# Designing a minibinder against a histidine kinase from Methanosarcinaceae

Target sequence: MKKFDINLESLINSSPIVIFLCKATENWPVELITENVRNFGHEVEEFTLRGVRYLDIVHPEDKEKVKEEVARCSEKGCAELTQEYRIFTASGEVRWVEVKVLIRRDENGRVSHYQGTLCDATQRKKAEESVQKALKKKNELKNIIKSSPVFVFLCKPEERWPVEFVSENITKLEYTPEDFTSGKIKFEDLIHPEDRKRIRSEVARFSREGYEECT

Starting binder, 64 residues: MKKEDKKRYFFFFMLPRPSDGRFKFYFADLRLSKSDEDDFDEIMEIMLEKVADIIEKFEEKEEQ

This is the structural model for those sequences.
Amino acid sequence: MKKFDINLESLINSSPIVIFLCKATENWPVELITENVRNFGHEVEEFTLRGVRYLDIVHPEDKEKVKEEVARCSEKGCAELTQEYRIFTASGEVRWVEVKVLIRRDENGRVSHYQGTLCDATQRKKAEESVQKALKKKNELKNIIKSSPVFVFLCKPEERWPVEFVSENITKLEYTPEDFTSGKIKFEDLIHPEDRKRIRSEVARFSREGYEECT
Amino acid sequence: MKKEDKKRYFFFFMLPRPSDGRFKFYFADLRLSKSDEDDFDEIMEIMLEKVADIIEKFEEKEEQ
């Protein structure tokens, strides 16, 4: 190899992106992988000399999906695809990777090799999962409100309790949220006239102590 | 009049009573910290938590 190739190799290996080339045969034997695969604790020689295949490091739960997506793309004549899945480090830790695959074909149009890049996506995937869990929890609570008769008002602590926000289920009572937030209707206006004095007194008494049940 | 009240709100939660069509309501005095950027999100989280508590209490009373 020329000295220019050594300089290029150094730049590639300082990158977080692993470059690989696999045969498109059973479990994808590795023909080439860059030394920065050590970022995952693996050695180049595992693959090139000892016969470890690309799919051998893929998480078992993801292995079939990975194969099926590549096969589907190949049948459609796609030249490339991007996948996210889990692999094991040499120590057995699970890492998420983002993989871009170029599908190489022989003279007869048959798939011969998969060329690609592999990048650690673990931090991004964990952050995404955290956000999705938070959204799911919020949606579950929102569904509880939708499926129940609870009407929620956020009001100013002013005369007659002007409304800043009201839950959308108020339409079950034939109002719109804008009927309240525009200032046309105050929260006190919903209270039966016979109850207004009692409820004003209860709110005044309880406001020093926070949340309390009133009827 | 309080000098250091940042933002103060009243929550009212209305739950219809099955027997007579009147409402049982719950009240909370909400006093927010100073942050302007997260006021809406904070209010929404508190609201959702309070609704869940109210629904849970209502369901417990109906079982007994």

Every structure and every binding outcome in this talk was computed from predicted interfaces, and nothing here has been measured at the bench.

## The binder's first strand

The first design carried R8W, near the start of the binder's first strand. Its predicted affinity was essentially unchanged, so the starting binder remained the running best. R8 lay against the target's P157, a loop residue, and W8 lay against the same proline. Tryptophan brings a large aromatic surface, but it found no new partner here, which may be why little changed.

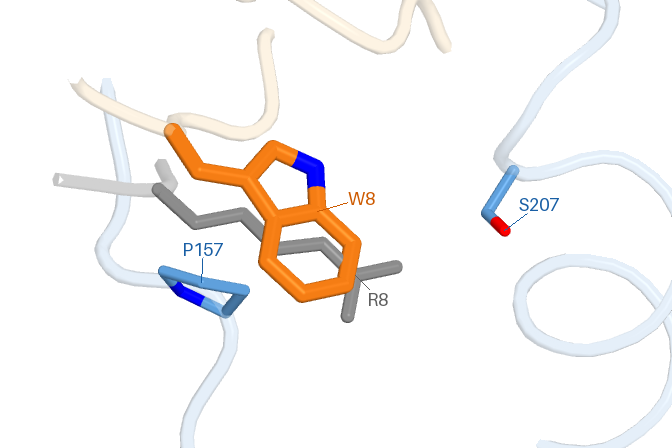
Close-up of R8W with the target's P157 and S207; the old side chain is gray, the new one orange and the target's residues blue. Each close-up shows one of several predicted models, with close polar atoms joined by dashes; the text counts only contacts that most of the models share.

The next design carried F11I, further along the same strand. It was expected to be a stronger binder than the starting design, and F11I was carried forward. F11 had touched the target's V152 and L154, both strand residues, while I11 kept only L154. The gains came from the binder's helix: F40 now met the target's F165, D41 formed a salt bridge with K138, and M44 reached K142. A plausible reading is that the smaller side chain, still nonpolar, let the helix engage more fully.

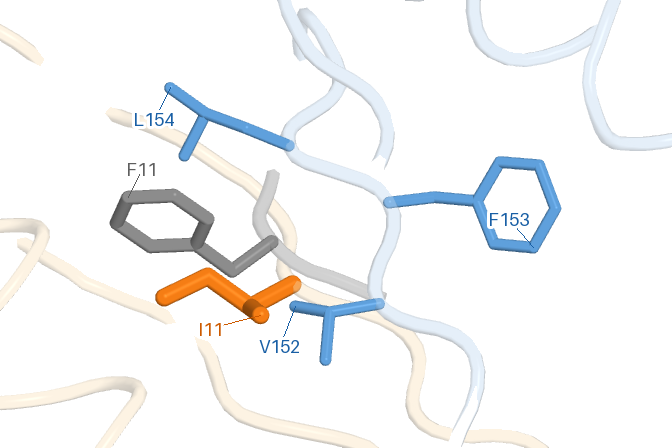
Close-up of F11I with the target's V152, F153 and L154.

L15Y came next, at the far end of the first strand. This design ranked level with the running best, and L15 stayed. The leucine rested on the target's P149, in a loop. Tyrosine kept that contact and added V150 beside it, yet the extra neighbor brought no predicted gain. Either side chain seems to offer enough nonpolar surface for this spot.

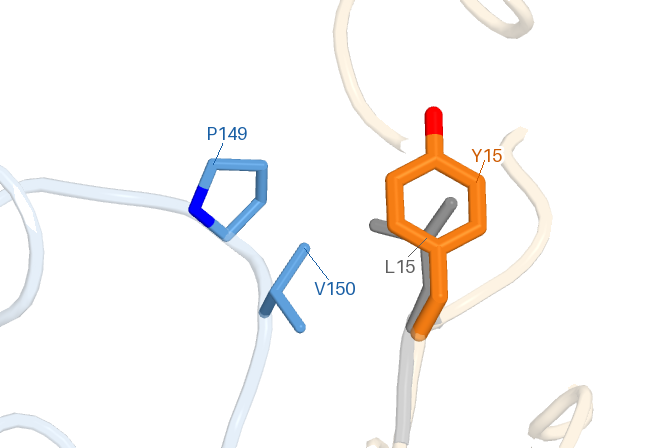
Close-up of L15Y with the target's P149 and V150.

Then two substitutions arrived together, R8Y + F10V. The modelled interaction got weaker, and neither was kept. Y8 still sat on the target's P157. At position 10, the backbone hydrogen bond with C155 survived, as did the contacts with P157 and V203, but valine no longer touched the target's W161. Some contacts made by M14, M44 and I55 also disappeared. Valine is smaller than phenylalanine and has no ring to set against a tryptophan, so F10V may have contributed to the loss, but this pair cannot say which substitution was responsible.

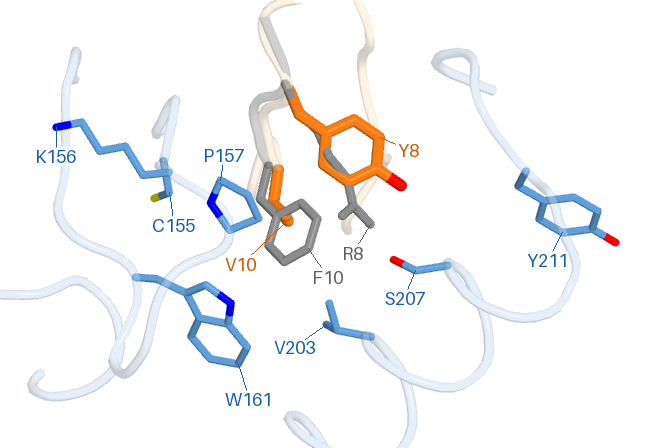
Close-up of R8Y + F10V with the target's C155, K156, P157, W161, V203, S207 and Y211.

## The second strand and the helix

The following design paired Y26M, on the second strand, with V51K, on the helix. It ranked lower than the running best, and both were dropped. M26 still packed against the target's E213, just as Y26 had. V51 had been lying against the target's V150, whereas K51 held no lasting contact with the target. A charged lysine is a poor match for a valine, which makes V51K a reasonable suspect, though the two changes were never separated.

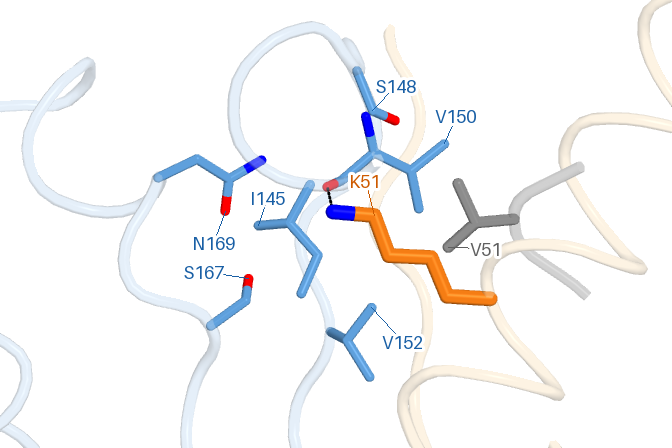
Close-up of V51K with the target's I145, S148, V150, V152, S167 and N169.

A28K followed, near the end of the second strand. Predicted affinity held steady, and A28 was retained. The alanine had made only a glancing contact with the target's E212, and lysine turned that into a salt bridge. The charges are well matched, so why no gain? Perhaps a single charged pair adds little here. The contacts alone do not settle it.

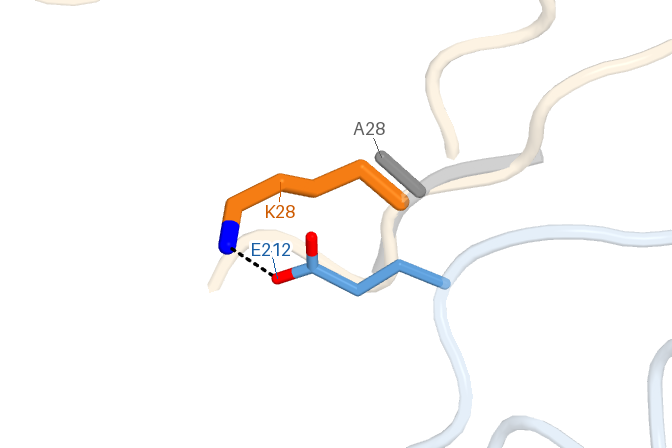
Close-up of A28K with the target's E212.

Next was I43K, on the helix. This one was expected to be a weaker binder, and I43 stayed in place. The isoleucine had packed against the target's L154; the lysine instead formed a salt bridge with E164, a neighboring strand residue. M44, L48 and I55 each lost a nonpolar contact as well. So a new salt bridge appeared, and the design still fell behind. The likely inference is that the bridge did not repay the loss of nonpolar packing.

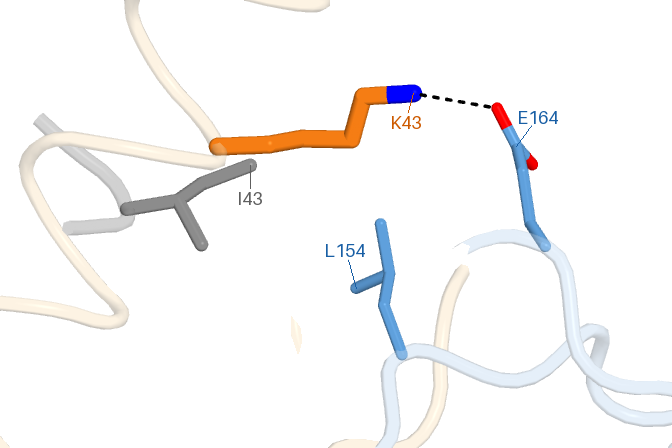
Close-up of I43K with the target's L154 and E164.

Staying on the helix, the next design carried L48A. It ranked higher than the running best, so L48A joined F11I in the design carried forward. L48 had packed on the target's L141 and I144, both in a helix. A48 touched L141 and I145 instead, and the binder's E45 now lay against L141 too, although M44 lost its contact with I145. Alanine is much smaller than leucine and still nonpolar, which may have eased the packing between the two helices.

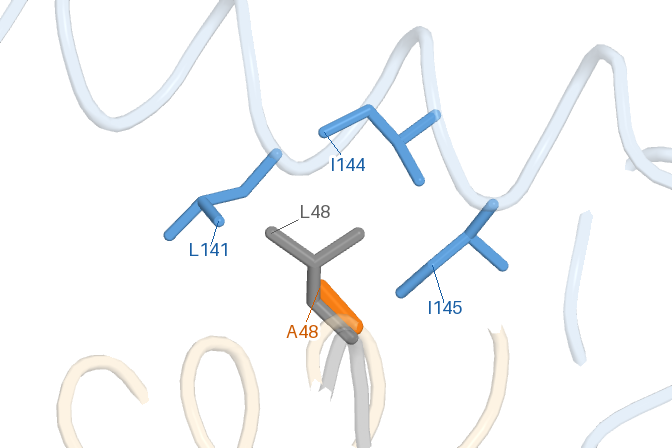
Close-up of L48A with the target's L141, I144 and I145.

## Where the strands meet S207 and Y211

D29P was next, just past A28 on the second strand. The modelled interaction weakened, and D29 was kept. The aspartate had both packed against the target's S207 and hydrogen-bonded to it. Proline still packed there and also touched Y211, but the hydrogen bond was gone. Elsewhere, R8 lost P157, and F27 lost its backbone hydrogen bond with E212. Proline's side chain has no polar group to offer a serine, which may explain part of the drop.

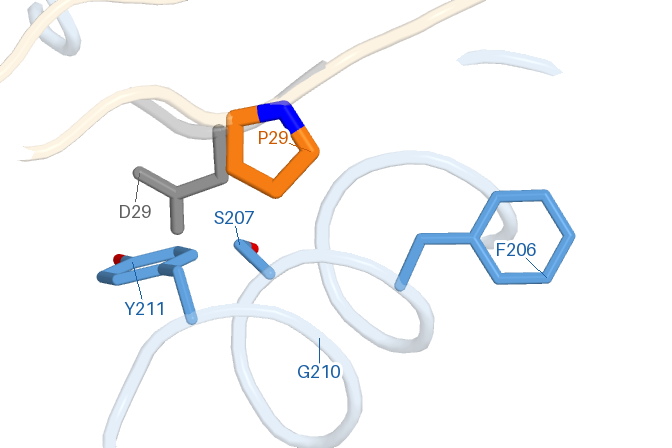
Close-up of D29P with the target's F206, S207, G210 and Y211.

R8Y then came back, this time alone. It was predicted to bind less tightly than the running best, and R8 remained. In this version of the binder, R8 packed on the target's P157 and also hydrogen-bonded to S207. Y8 kept the proline and picked up Y211, but lost the bond to the serine. Y26 and F27 lost contacts with the target's E213 and E212 as well. The missing polar contact is one possible cause.

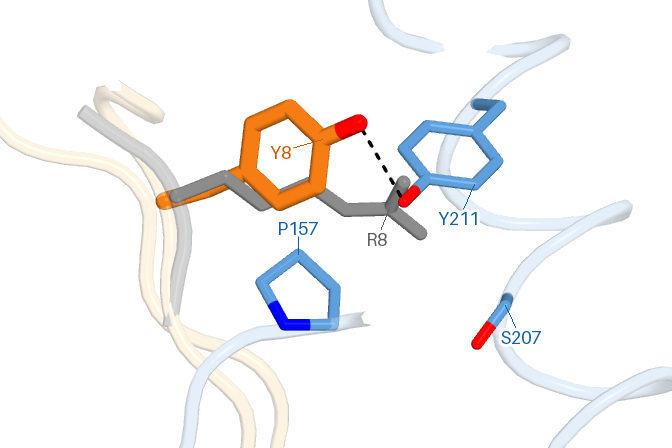
Close-up of R8Y with the target's P157, S207 and Y211.

## Aromatic positions on both strands, and their neighbors

Now a pair of substitutions, F13Y + F25Y, with one on each strand. Predicted affinity increased, and both were carried forward alongside F11I and L48A. Y13 sat on the target's V150 and V152, exactly as F13 had. More changed at position 25: F25 had packed on F187 and C214 and made a backbone hydrogen bond with C214, while Y25 packed on F187, I191 and I199, all in helices. M14 also reached L190, and R22 added a salt bridge with E194. Tyrosine keeps the aromatic ring, so it could still serve these nonpolar neighbors. The contacts point toward F25Y, but the pair was never split, so the credit has to be shared.

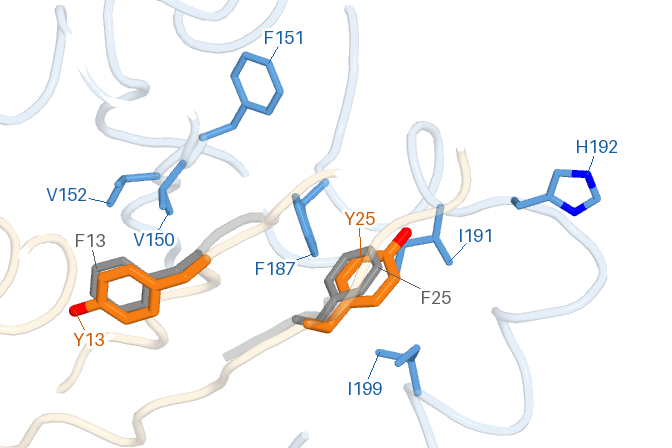
Close-up of F13Y + F25Y with the target's V150, F151, V152, F187, I191, H192 and I199.

F27I came next, on the second strand. The outcome was a tie with the running best, so F27 stayed. The phenylalanine packed on the target's V203, F206 and C214 and made a backbone hydrogen bond with E213. Isoleucine held on to V203 and F206 and added I199 and E202, but lost the cysteine and the backbone bond. D29 also lost its hydrogen bond to S207, with no visible penalty. Both side chains are nonpolar and fairly bulky, which may be what this site mainly asks for.

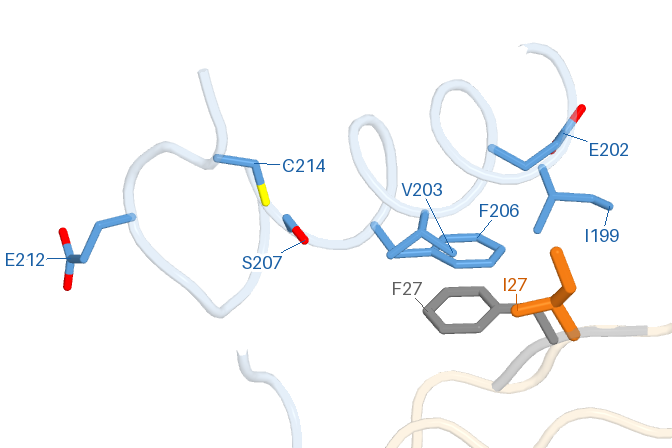
Close-up of F27I with the target's I199, E202, V203, F206, S207, E212 and C214.

R22K followed, at the start of the second strand. Its predicted binding was about equal to the running best, and R22 was retained. The arginine had formed salt bridges with the target's E194 and D195, while the lysine kept no lasting contact with the target. Losing those bridges might sound costly. Lysine is still positively charged, though, so some attraction to this acidic patch may have remained.

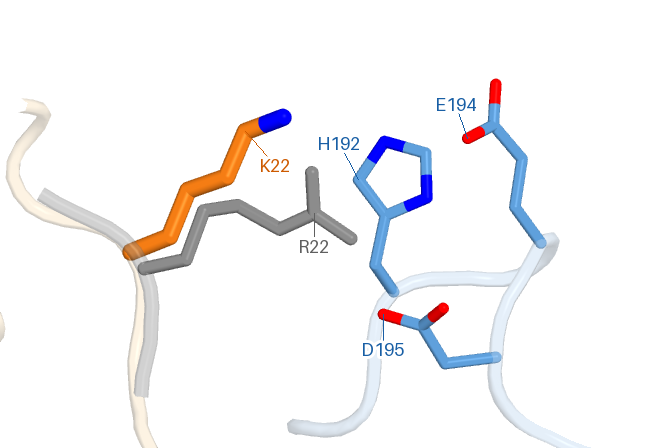
Close-up of R22K with the target's H192, E194 and D195.

The next design combined R8Y + F27I. It neither gained nor lost ground, and the running best was left as it was. Y8 rested on the target's P157, as R8 did. I27 again met I199, E202, V203 and F206 in place of the contacts F27 had made. R8Y had cost a design its rank when tested alone, but here R8 was not hydrogen-bonded to S207 beforehand, so there was less to lose. That may account for the difference.

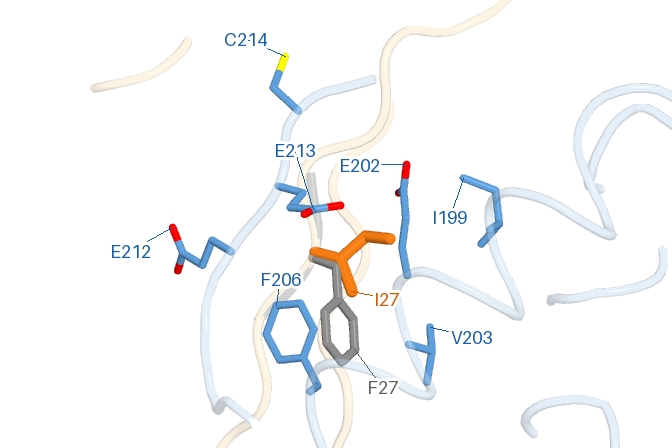
Close-up of F27I, from the design that also carried R8Y, with the target's I199, E202, V203, F206, E212, E213 and C214.

A28Q returned to a position already seen with lysine. Again the prediction barely moved, and A28 stayed. The alanine's backbone had hydrogen-bonded with the target's E212, and glutamine's contact with that residue was recorded as packing instead. Glutamine is polar but uncharged, so it could not offer the glutamate a salt bridge.

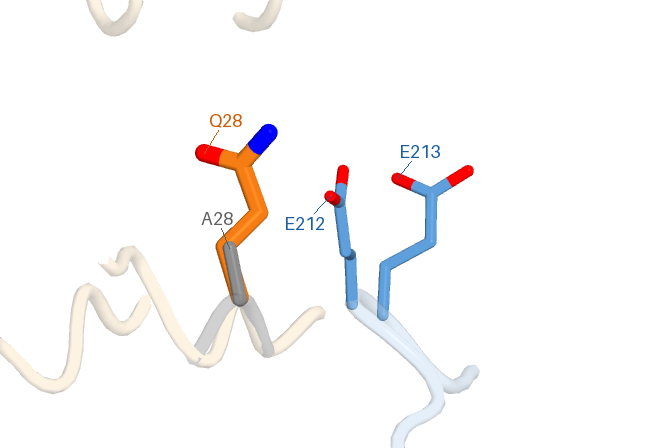
Close-up of A28Q with the target's E212 and E213.

## The helix and first strand again

I54E changed a residue late in the helix. The modelled interaction became far weaker, and I54 was kept. The isoleucine had packed on the target's V150, but the glutamate found no lasting partner. Contacts from M14, L15 and P16 on the first strand were lost too, even as Y9, L15 and D41 picked up others. A negative charge facing a valine is a plain mismatch, and that probably lies behind much of the drop.

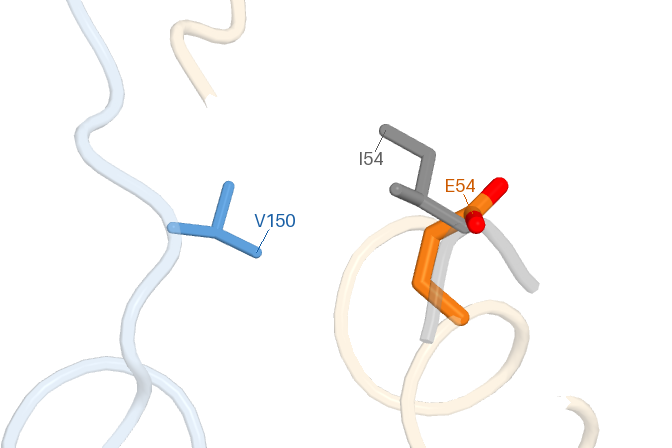
Close-up of I54E with the target's V150.

F10Y brought a second look at position 10. It performed on a par with the running best, and F10 remained. Tyrosine kept everything the phenylalanine had: the backbone hydrogen bond with C155 and the packing on P157, W161 and V203. The ring was preserved, and the added hydroxyl seems to have changed little.

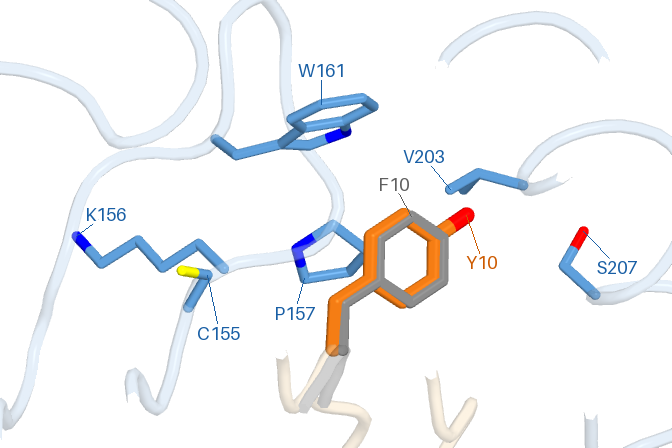
Close-up of F10Y with the target's C155, K156, P157, W161, V203 and S207.

The overall best is therefore the design carrying F11I + F13Y + F25Y + L48A, predicted to bind far more strongly than the starting binder.

Final binder: MKKEDKKRYFIFYMLPRPSDGRFKYYFADLRLSKSDEDDFDEIMEIMAEKVADIIEKFEEKEEQ

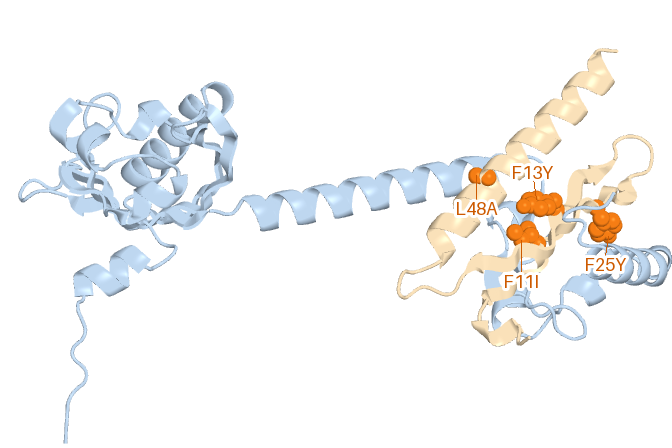
The whole final complex, with the target in pale blue, the binder in pale orange and the side chains that differ from the start shown as orange spheres.

## What this target wants from a binder

The predictions favor a first strand that pairs with the target's own strand, with the backbones of F10, F12 and M14 bonded to C155, F153 and F151. Position 10 appears to want an aromatic ring near W161: tyrosine matched phenylalanine, while valine lost, though only in company with R8Y. F12 packs on C155, W161, F187 and V203, but it was never varied.

On the helix, the predictions favor nonpolar side chains facing the target's V150 and L154. Charge at position 54 was very costly, and charge at 43 did harm despite a new salt bridge. Lysine at 51 fits the pattern, with the doubt that Y26M came with it. Bulk is a separate matter: isoleucine at 11 and alanine at 48 both improved on larger residues, so filling every space is not the goal.

On the second strand, tyrosine at 25 suits the nonpolar surface of F187, I191 and I199, though its benefit was only seen together with F13Y. Position 27 accepts phenylalanine or isoleucine.

The rim is more forgiving. Positions 15, 22 and 28 tolerated every substitution tried, and new charge pairing at 28 earned nothing. Position 8 accepted tryptophan, but tyrosine there gave mixed results, so arginine is the safer choice. At 29, the predictions favor aspartate over proline, although its hydrogen bond to S207 could vanish without a change in rank.

In short, the predictions favor settling the nonpolar core first, keeping charge out of it, and expecting little from extra salt bridges at the edge.